Side-chain replacements in a minibinder against BAZ2A

The surface covered by this minibinder ran from a loop and strand with exposed backbone groups, across a hydrophobic patch around a helix, to an arginine-rich loop. It belonged to human bromodomain adjacent to zinc finger domain protein 2A (BAZ2A), and the 81-residue binder met it mainly through its second helix. All structures and binding changes here were computed, not measured.

Target sequence: GSGSGDVMRRRIATPEEVRLPLQHGWRREVRIKKGSHRWQGETWYYGPCGKRMKQFPEVIKYLSRNVVHSVRREHFSFSPRMPVGDFFEERDTPEGLQWVQLSAEEIPSRIQAITGKRG

Starting binder: MSEAEREYLALKAAHKRLLRALDEAKDRVRAEVGPIDPELAKELLQDISNAQNEAHSNHFQLVTEIAERGGISISDLESLQ

Predicted starting complex, target first:
């Protein structure tokens, strides 16, 4: 067990909670690239209207203007380690540098790489 | 002023201070690492951006709990100055 009692009261969103917005027209994308020294990920949300949101306050503002009773702020996570939504990796392909969507089988190893290994 | 409102204002002030410190760290990365190693600077800036998003997530979850304990809507609580 790694949790702190006080911090754990806030509850890290579970994958089940994070999937809820996707059932209501939202999309969650994680963009992964290998930098010069390590792997990194960035999470984006797209609302039902197509608006892209790269930071949590944008989601909060969107929810304040578009009330959806079942979708609330606790259903969102910008952690690139949250295994929900579509994962894309920037790869050097014969056609050049391109984003390639990861399969379900590839996602766990990339999340481990972003977390910094430690088997 | 209620206990929930006092707790929210203290949390808001602490959150703003944390975000300012992270923004300052980004500024230092741009100034000190960017000219030397632009790719490392991009990586460090993304790390800090991810940390800012984590701070936002924790903040908004705490606000939700404060509102629940205080019997006040999140909207009313967040309208405080």
């Amino acid at each position: 067990g790694s949790g702190s009692g006080d911090v754990m009261r806030r509850r890290i969103a579970t994958p089940e909670e994070v999937r809820l917005p996707l059932q209501h027209g939202w999309r969650r994308e994680v963009r992964i690239k290998k930098g010069s020294h390590r792997w990194q990920g960035e999470t984006w949300y797209y609302g039902p209207c197509g608006k892209r949101m790269k930071q949590f306050p944008e989601v909060i503002k969107y929810l304040s203007r578009n009330v959806v009773h079942s979708v609330r702020r606790e259903h969102f996570s910008f952690s690139p380690r949250m295994p929900v939504g579509d994962f894309f990796e920037e790869r050097d392909t014969p056609e050049g540098l391109q984003w390639v969507q990861l399969s379900a089988e590839e996602i766990p190893s990339r999340i481990q790489a972003i977390t910094g290994k430690r088997g | 002023m209620s206990e929930a409102e006092r707790e929210y204002l203290a949390l808001k002030a602490a959150h703003k201070r944390l975000l300012r410190a992270l923004d300052e760290a980004k500024d230092r990365v741009r100034a000190e690492v960017g000219p030397i190693d632009p790719e490392l600077a991009k990586e460090l800036l993304q790390d800090i951006s991810n940390a800012q998003n984590e701070a936002h997530s924790n903040h908004f979850q705490l606000v939700t709990e404060i509102a629940e304990r205080g019997g006040i809507s999140i909207s009313d609580l967040e309208s405080l100055q």

The binder with E43S/L62W was predicted to bind about as well as the starting design. On helix 2, E43 had rested against target G35, S36 and Q40, hydrogen bonding to S36, H37 and Q40. The shorter serine bonded only to Q40. Farther along, W62 lay against target M8, R9 and R10, where leucine had just grazed R10, and binder N58 gained a hydrogen bond to R10. Gains and losses may have cancelled, and neither replacement was kept.

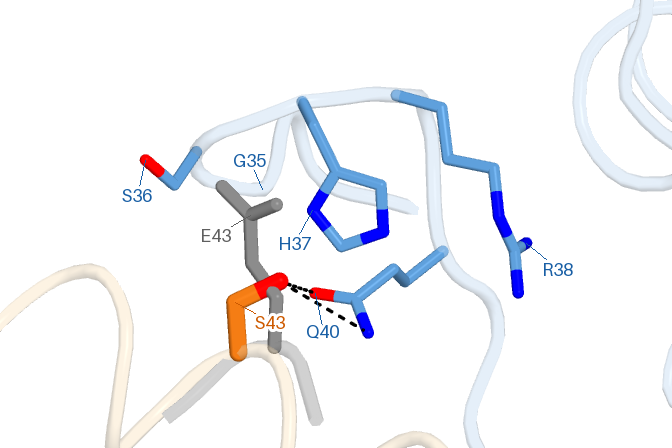
E43S beside target G35, S36, H37, R38 and Q40, with the old side chain gray, the new one orange and target residues blue. Throughout, dashed lines are the polar contacts of just the one model drawn; the text counts only contacts that most of the models share.

With N53L/L62R, modelled binding dropped sharply, and the binder could not be placed reliably. Binder N53 had hydrogen bonded to the backbone of target K54 and F56 while touching F78. Leucine is similar in size, but its side chain cannot make those bonds. That was a plausible cause, although R62 also brought positive charge near target R10.

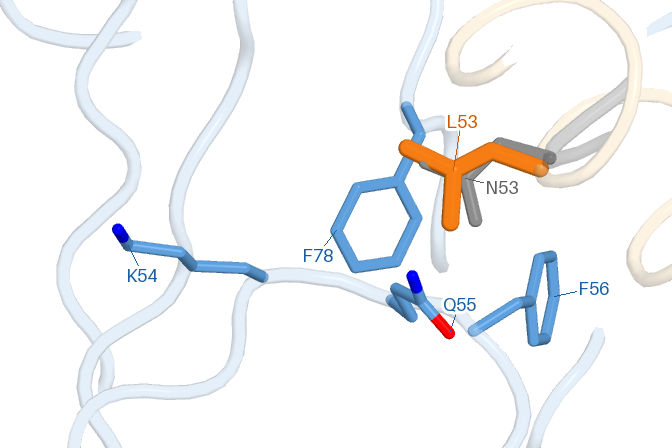
N53L, overlaid on the earlier design's pose, with target K54, Q55, F56 and F78.

The Q46V/H56D/E78R change greatly decreased predicted affinity and left no dependable binding mode. Binder Q46 had contacted target Q40 and E42, H56 had leaned on target F56 and P57, and E78 on helix 3 had formed a salt bridge with target R73. An aspartate against hydrophobic rings and an arginine facing another arginine both looked unfavorable, but their effects could not be separated.

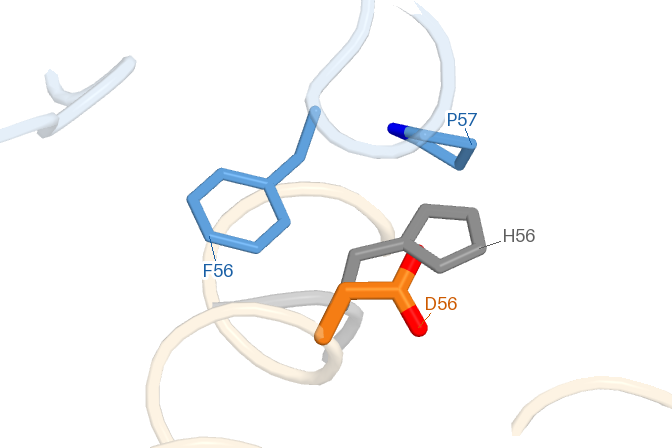
H56D with target F56 and P57.

For E43L/E65D, computed binding was down. Binder L43 touched target H37 and Q40 and kept its backbone bond to Q40, but lost the glutamate's hydrogen bonds to S36 and H37. Binder E65 had rested on target R10, whereas the shorter aspartate only brushed R9. Since serine at 43 had shed the same bonds without a net penalty, albeit alongside W62, their loss was at most a tentative explanation.

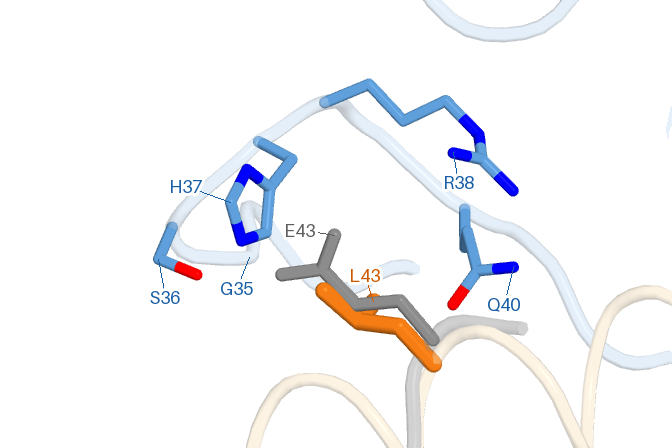
E43L with target G35, S36, H37, R38 and Q40.

Where L40V/D47Q was made, expected affinity fell steeply, and no trustworthy complex emerged. Binder L40 had sat against target H37, while D47 had made a salt bridge to R38 and a hydrogen bond to Q40. Valine has less reach and glutamine has no charge, so the pair probably loosened this end of helix 2.

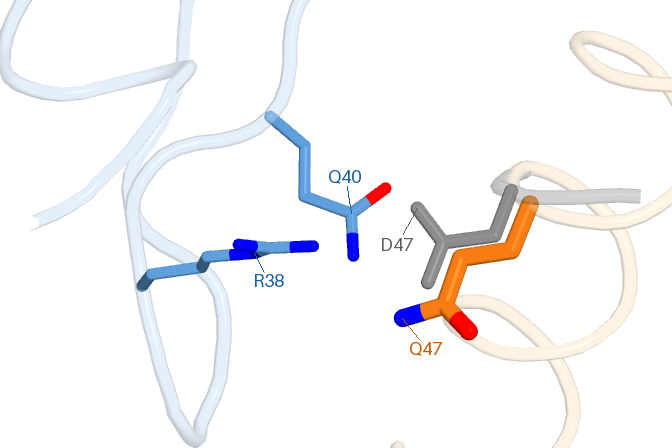
D47Q with target R38 and Q40.

H56L/S57P versus the best design so far, still the original, went heavily against the variant in the prediction, and its placement was uncertain. Binder H56 and S57 had both touched target F56. Proline lacks the backbone NH that a helix needs and may have distorted helix 2, though losing the histidine ring could also have mattered.

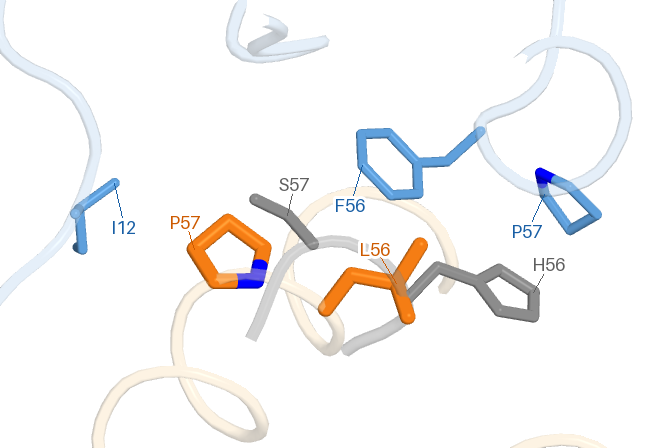
H56L/S57P with target I12, F56 and P57.

The binder with H56W/L62E was a stronger predicted hit and became the best design so far. W56 covered target F56 and P57 as histidine had, and its larger ring plausibly suited those nonpolar side chains better. Binder E62 only skimmed target R9, but added negative charge near the basic loop, and binder E68 gained a salt bridge to R11. Either replacement could have helped, and both were carried forward.

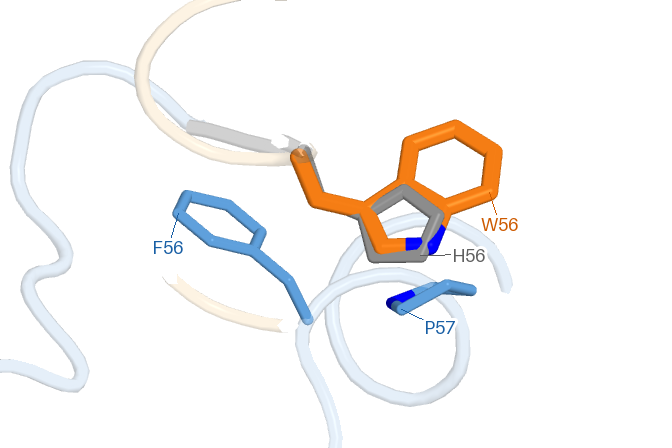
H56W with target F56 and P57.

With Q46N/E65Q added, modelled binding held steady, so the pair was not kept. Binder N46 traded contact with target Q40 and E42 for a hydrogen bond to the G41 backbone. Position 65 went from marginal contact with the basic loop to nothing consistent. Binder E43 and D47 lost hydrogen bonds to target Q40, and the E68 salt bridge disappeared, perhaps offsetting the new bond.

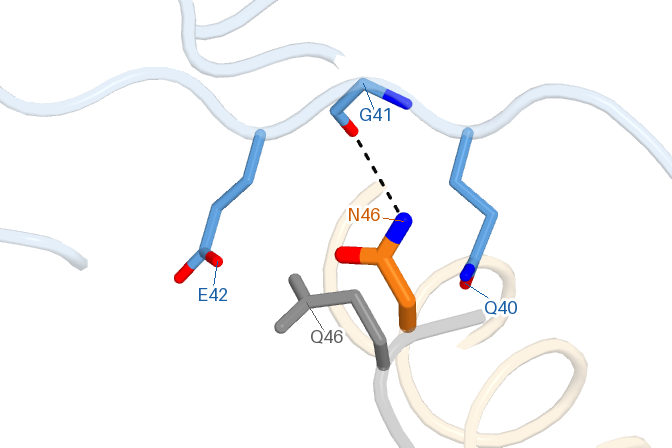
Q46N with target Q40, G41 and E42.

The S57T/V63I change decreased predicted affinity. Binder T57 still met target F56, and I63 stayed at the fringe of target R73. Binder E43 gained a bond to the target H37 backbone, while E68 lost its salt bridge, as it had without net cost in the previous variant. The contacts did not clearly explain the decline, though threonine's branched side chain is often awkward in a helix.

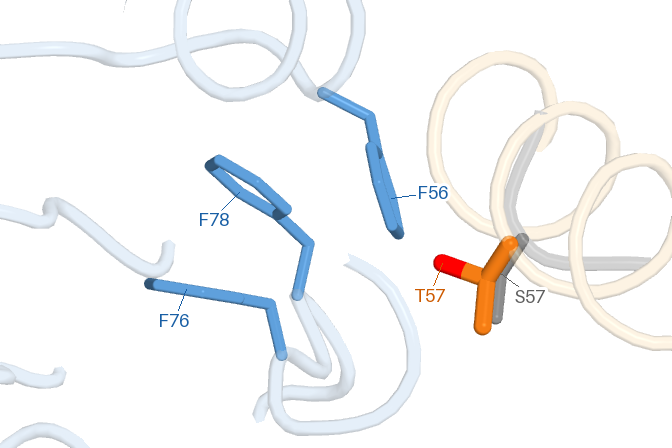
S57T with target F56, F76 and F78.

For D47H/E62H, computed binding was far down, with no reliable docking arrangement. Binder D47 had paired with target R38 and bonded to Q40, and E62 had lain near target R9. Mostly neutral histidines removed negative charge at both sites. Together with the earlier D47Q variant, this suggested that the R38 salt bridge mattered, although D47 was never replaced alone.

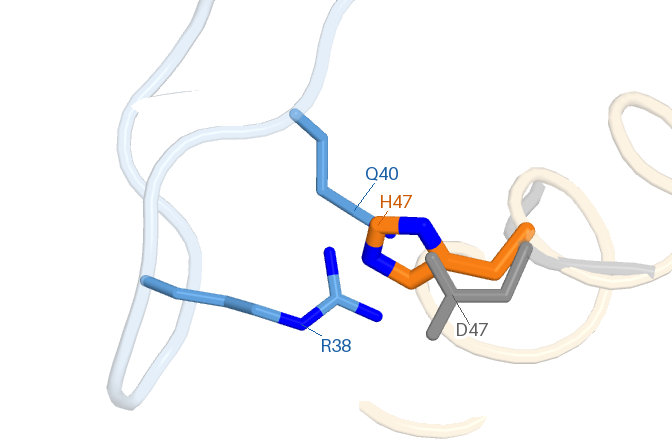
D47H, overlaid on the earlier design's pose, with target R38 and Q40.

Where N50S/F60Y was made, expected affinity slipped. Binder N50 had hydrogen bonded to the target G41 backbone, which the shorter serine hardly reached. Y60 kept the phenylalanine's partners, target F56, I60 and R73. The binder also shifted, bringing its N53 against target Q55 and losing the E68 salt bridge. The missing backbone bond was a likely cost, but the added hydroxyl could not be excluded.

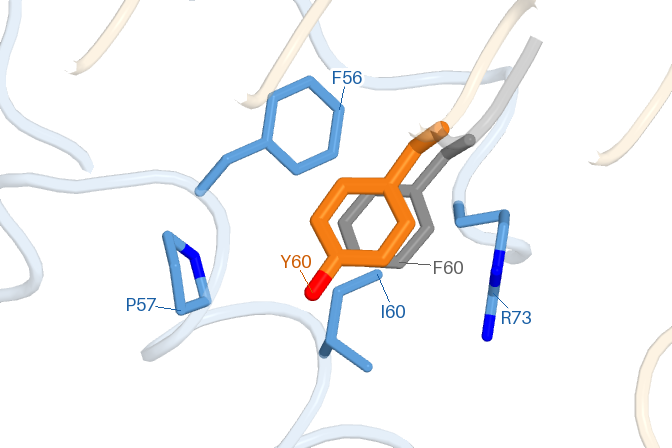
F60Y with target F56, P57, I60 and R73.

Q46N/S57F/L77E versus the best design so far gave the predicted advantage to the variant, and all three replacements were kept. Binder N46 again bonded to the target G41 backbone. F57 reached target I12 and A13 as well as F56, apparently filling nonpolar space that serine had left open. On helix 3, E77 made a hydrogen bond to target S64 and a salt bridge to R65, where leucine had had no stable partner.

The binder moved too. Its T64 and D76 engaged target R73, and D76 also touched I60. In exchange, binder D47 lost its bond to Q40, N53 its bond to K54, and Q61 its packing against R11. With so much rearranged, no single replacement could take the credit.

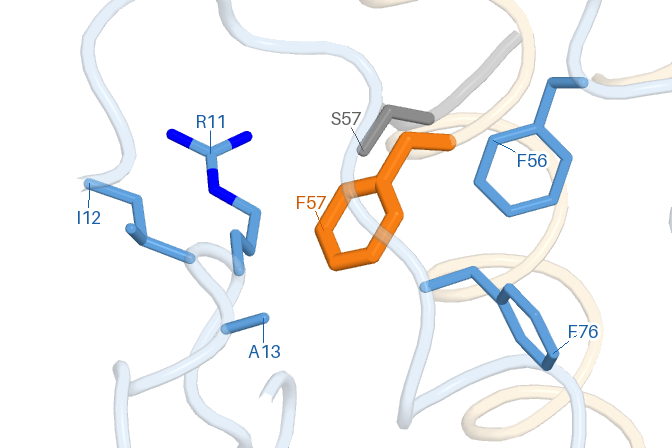
S57F with target R11, I12, A13, F56 and F76.

With E65Q/S79V, modelled binding rose, making this the best design so far. Binder Q65 lay against target R9 just as glutamate had, and position 79 on helix 3 had no lasting target contact before or after. The contacts did not explain this gain.

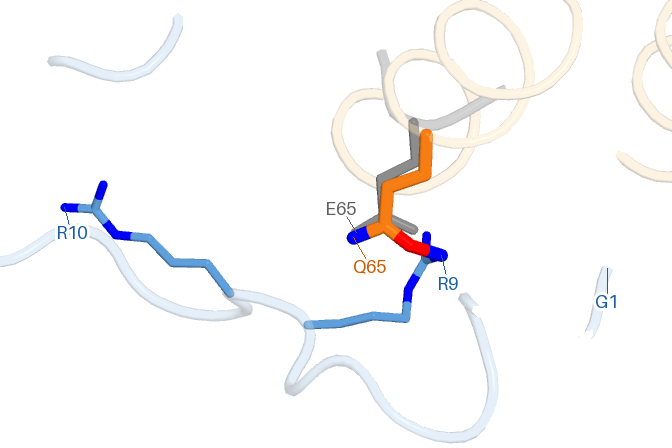
E65Q with target G1, R9 and R10.

The N46M/N53V/E77Y change decreased predicted affinity severely and left the binder's position unresolved. Binder N46 had bonded to target Q40 and the G41 backbone, and N53 to the F56 backbone, while E77 by now only grazed target S64. Neither methionine nor valine could reproduce the asparagines' hydrogen bonds, which seemed the likeliest explanation.

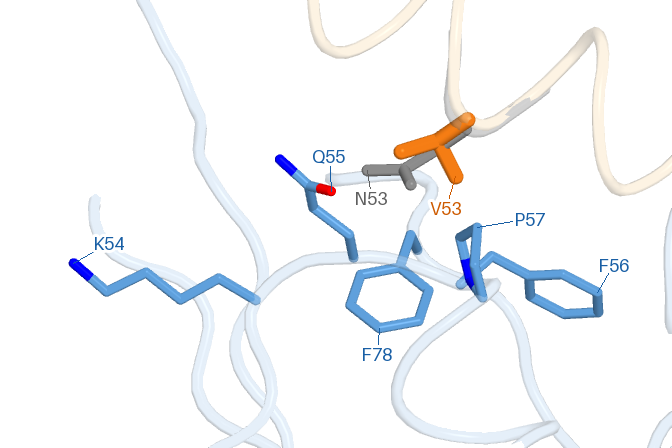
N53V, overlaid on the earlier design's pose, with target K54, Q55, F56, P57 and F78.

For L44Y/D76Q, computed binding was down. Binder position 44 had no consistent target contact with either side chain. Q76 stayed against target I60 and hydrogen bonded to S64 and R73, but the aspartate's salt bridge to R73 was gone. Neutral bonds may have been a poor substitute for the charge pair, though an indirect effect of Y44 remained possible.

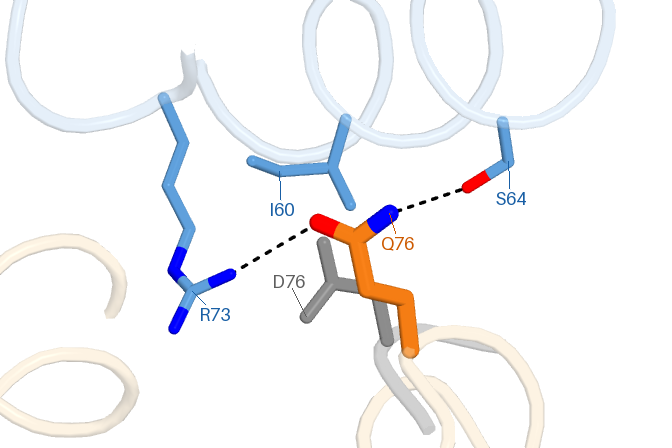
D76Q with target I60, S64 and R73.

Where N53L/L80I was made, expected affinity plunged, and no convincing complex was found. Leucine at binder position 53 again removed the amide that bonded to the target F56 backbone. Binder L80 had nestled against target P57, I60 and K61, where isoleucine's different branching may also have fitted less well.

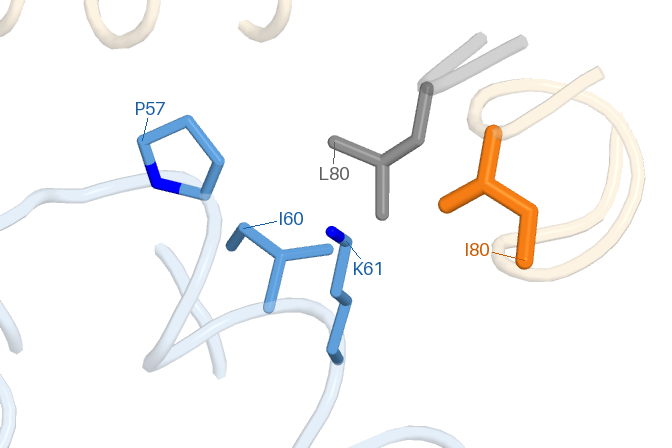
L80I, overlaid on the earlier design's pose, with target P57, I60 and K61.

The best design overall was therefore the one reached with E65Q/S79V, carrying Q46N/H56W/S57F/L62E/E65Q/L77E/S79V in all. It was predicted to bind far better than the start, with a confidently modelled interface.

Final binder: MSEAEREYLALKAAHKRLLRALDEAKDRVRAEVGPIDPELAKELLNDISNAQNEAWFNHFQEVTQIAERGGISISDEEVLQ

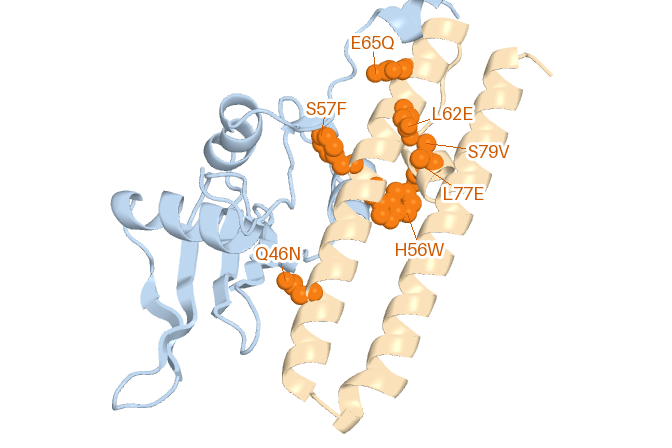
The whole final complex, with the target pale blue, the binder pale orange and side chains that differ from the start as orange spheres.

Against this target, the predictions favored short amides that reached exposed backbone: binder N46 and N50 at target G41, and binder N53 at target F56. Beside them, they favored aromatic rings at binder positions 56, 57 and 60, surrounding target F56 and extending to P57, A13 and I60, with binder L80 covering the neighboring helix surface. On the flanks they favored acids, binder D47 facing target R38 and D76 facing R73, while binder L40 and E43 held the loop around target H37.

The things to avoid, by the same predictions, were hydrophobic side chains at binder position 53, loss of charge at 47 or 76, a shorter side chain at 50, an acid at 56 and proline within helix 2. Every variant combined replacements, so these preferences remained inferences. The most consistent concerned N53 and D47, since every variant that replaced either was predicted to bind far worse.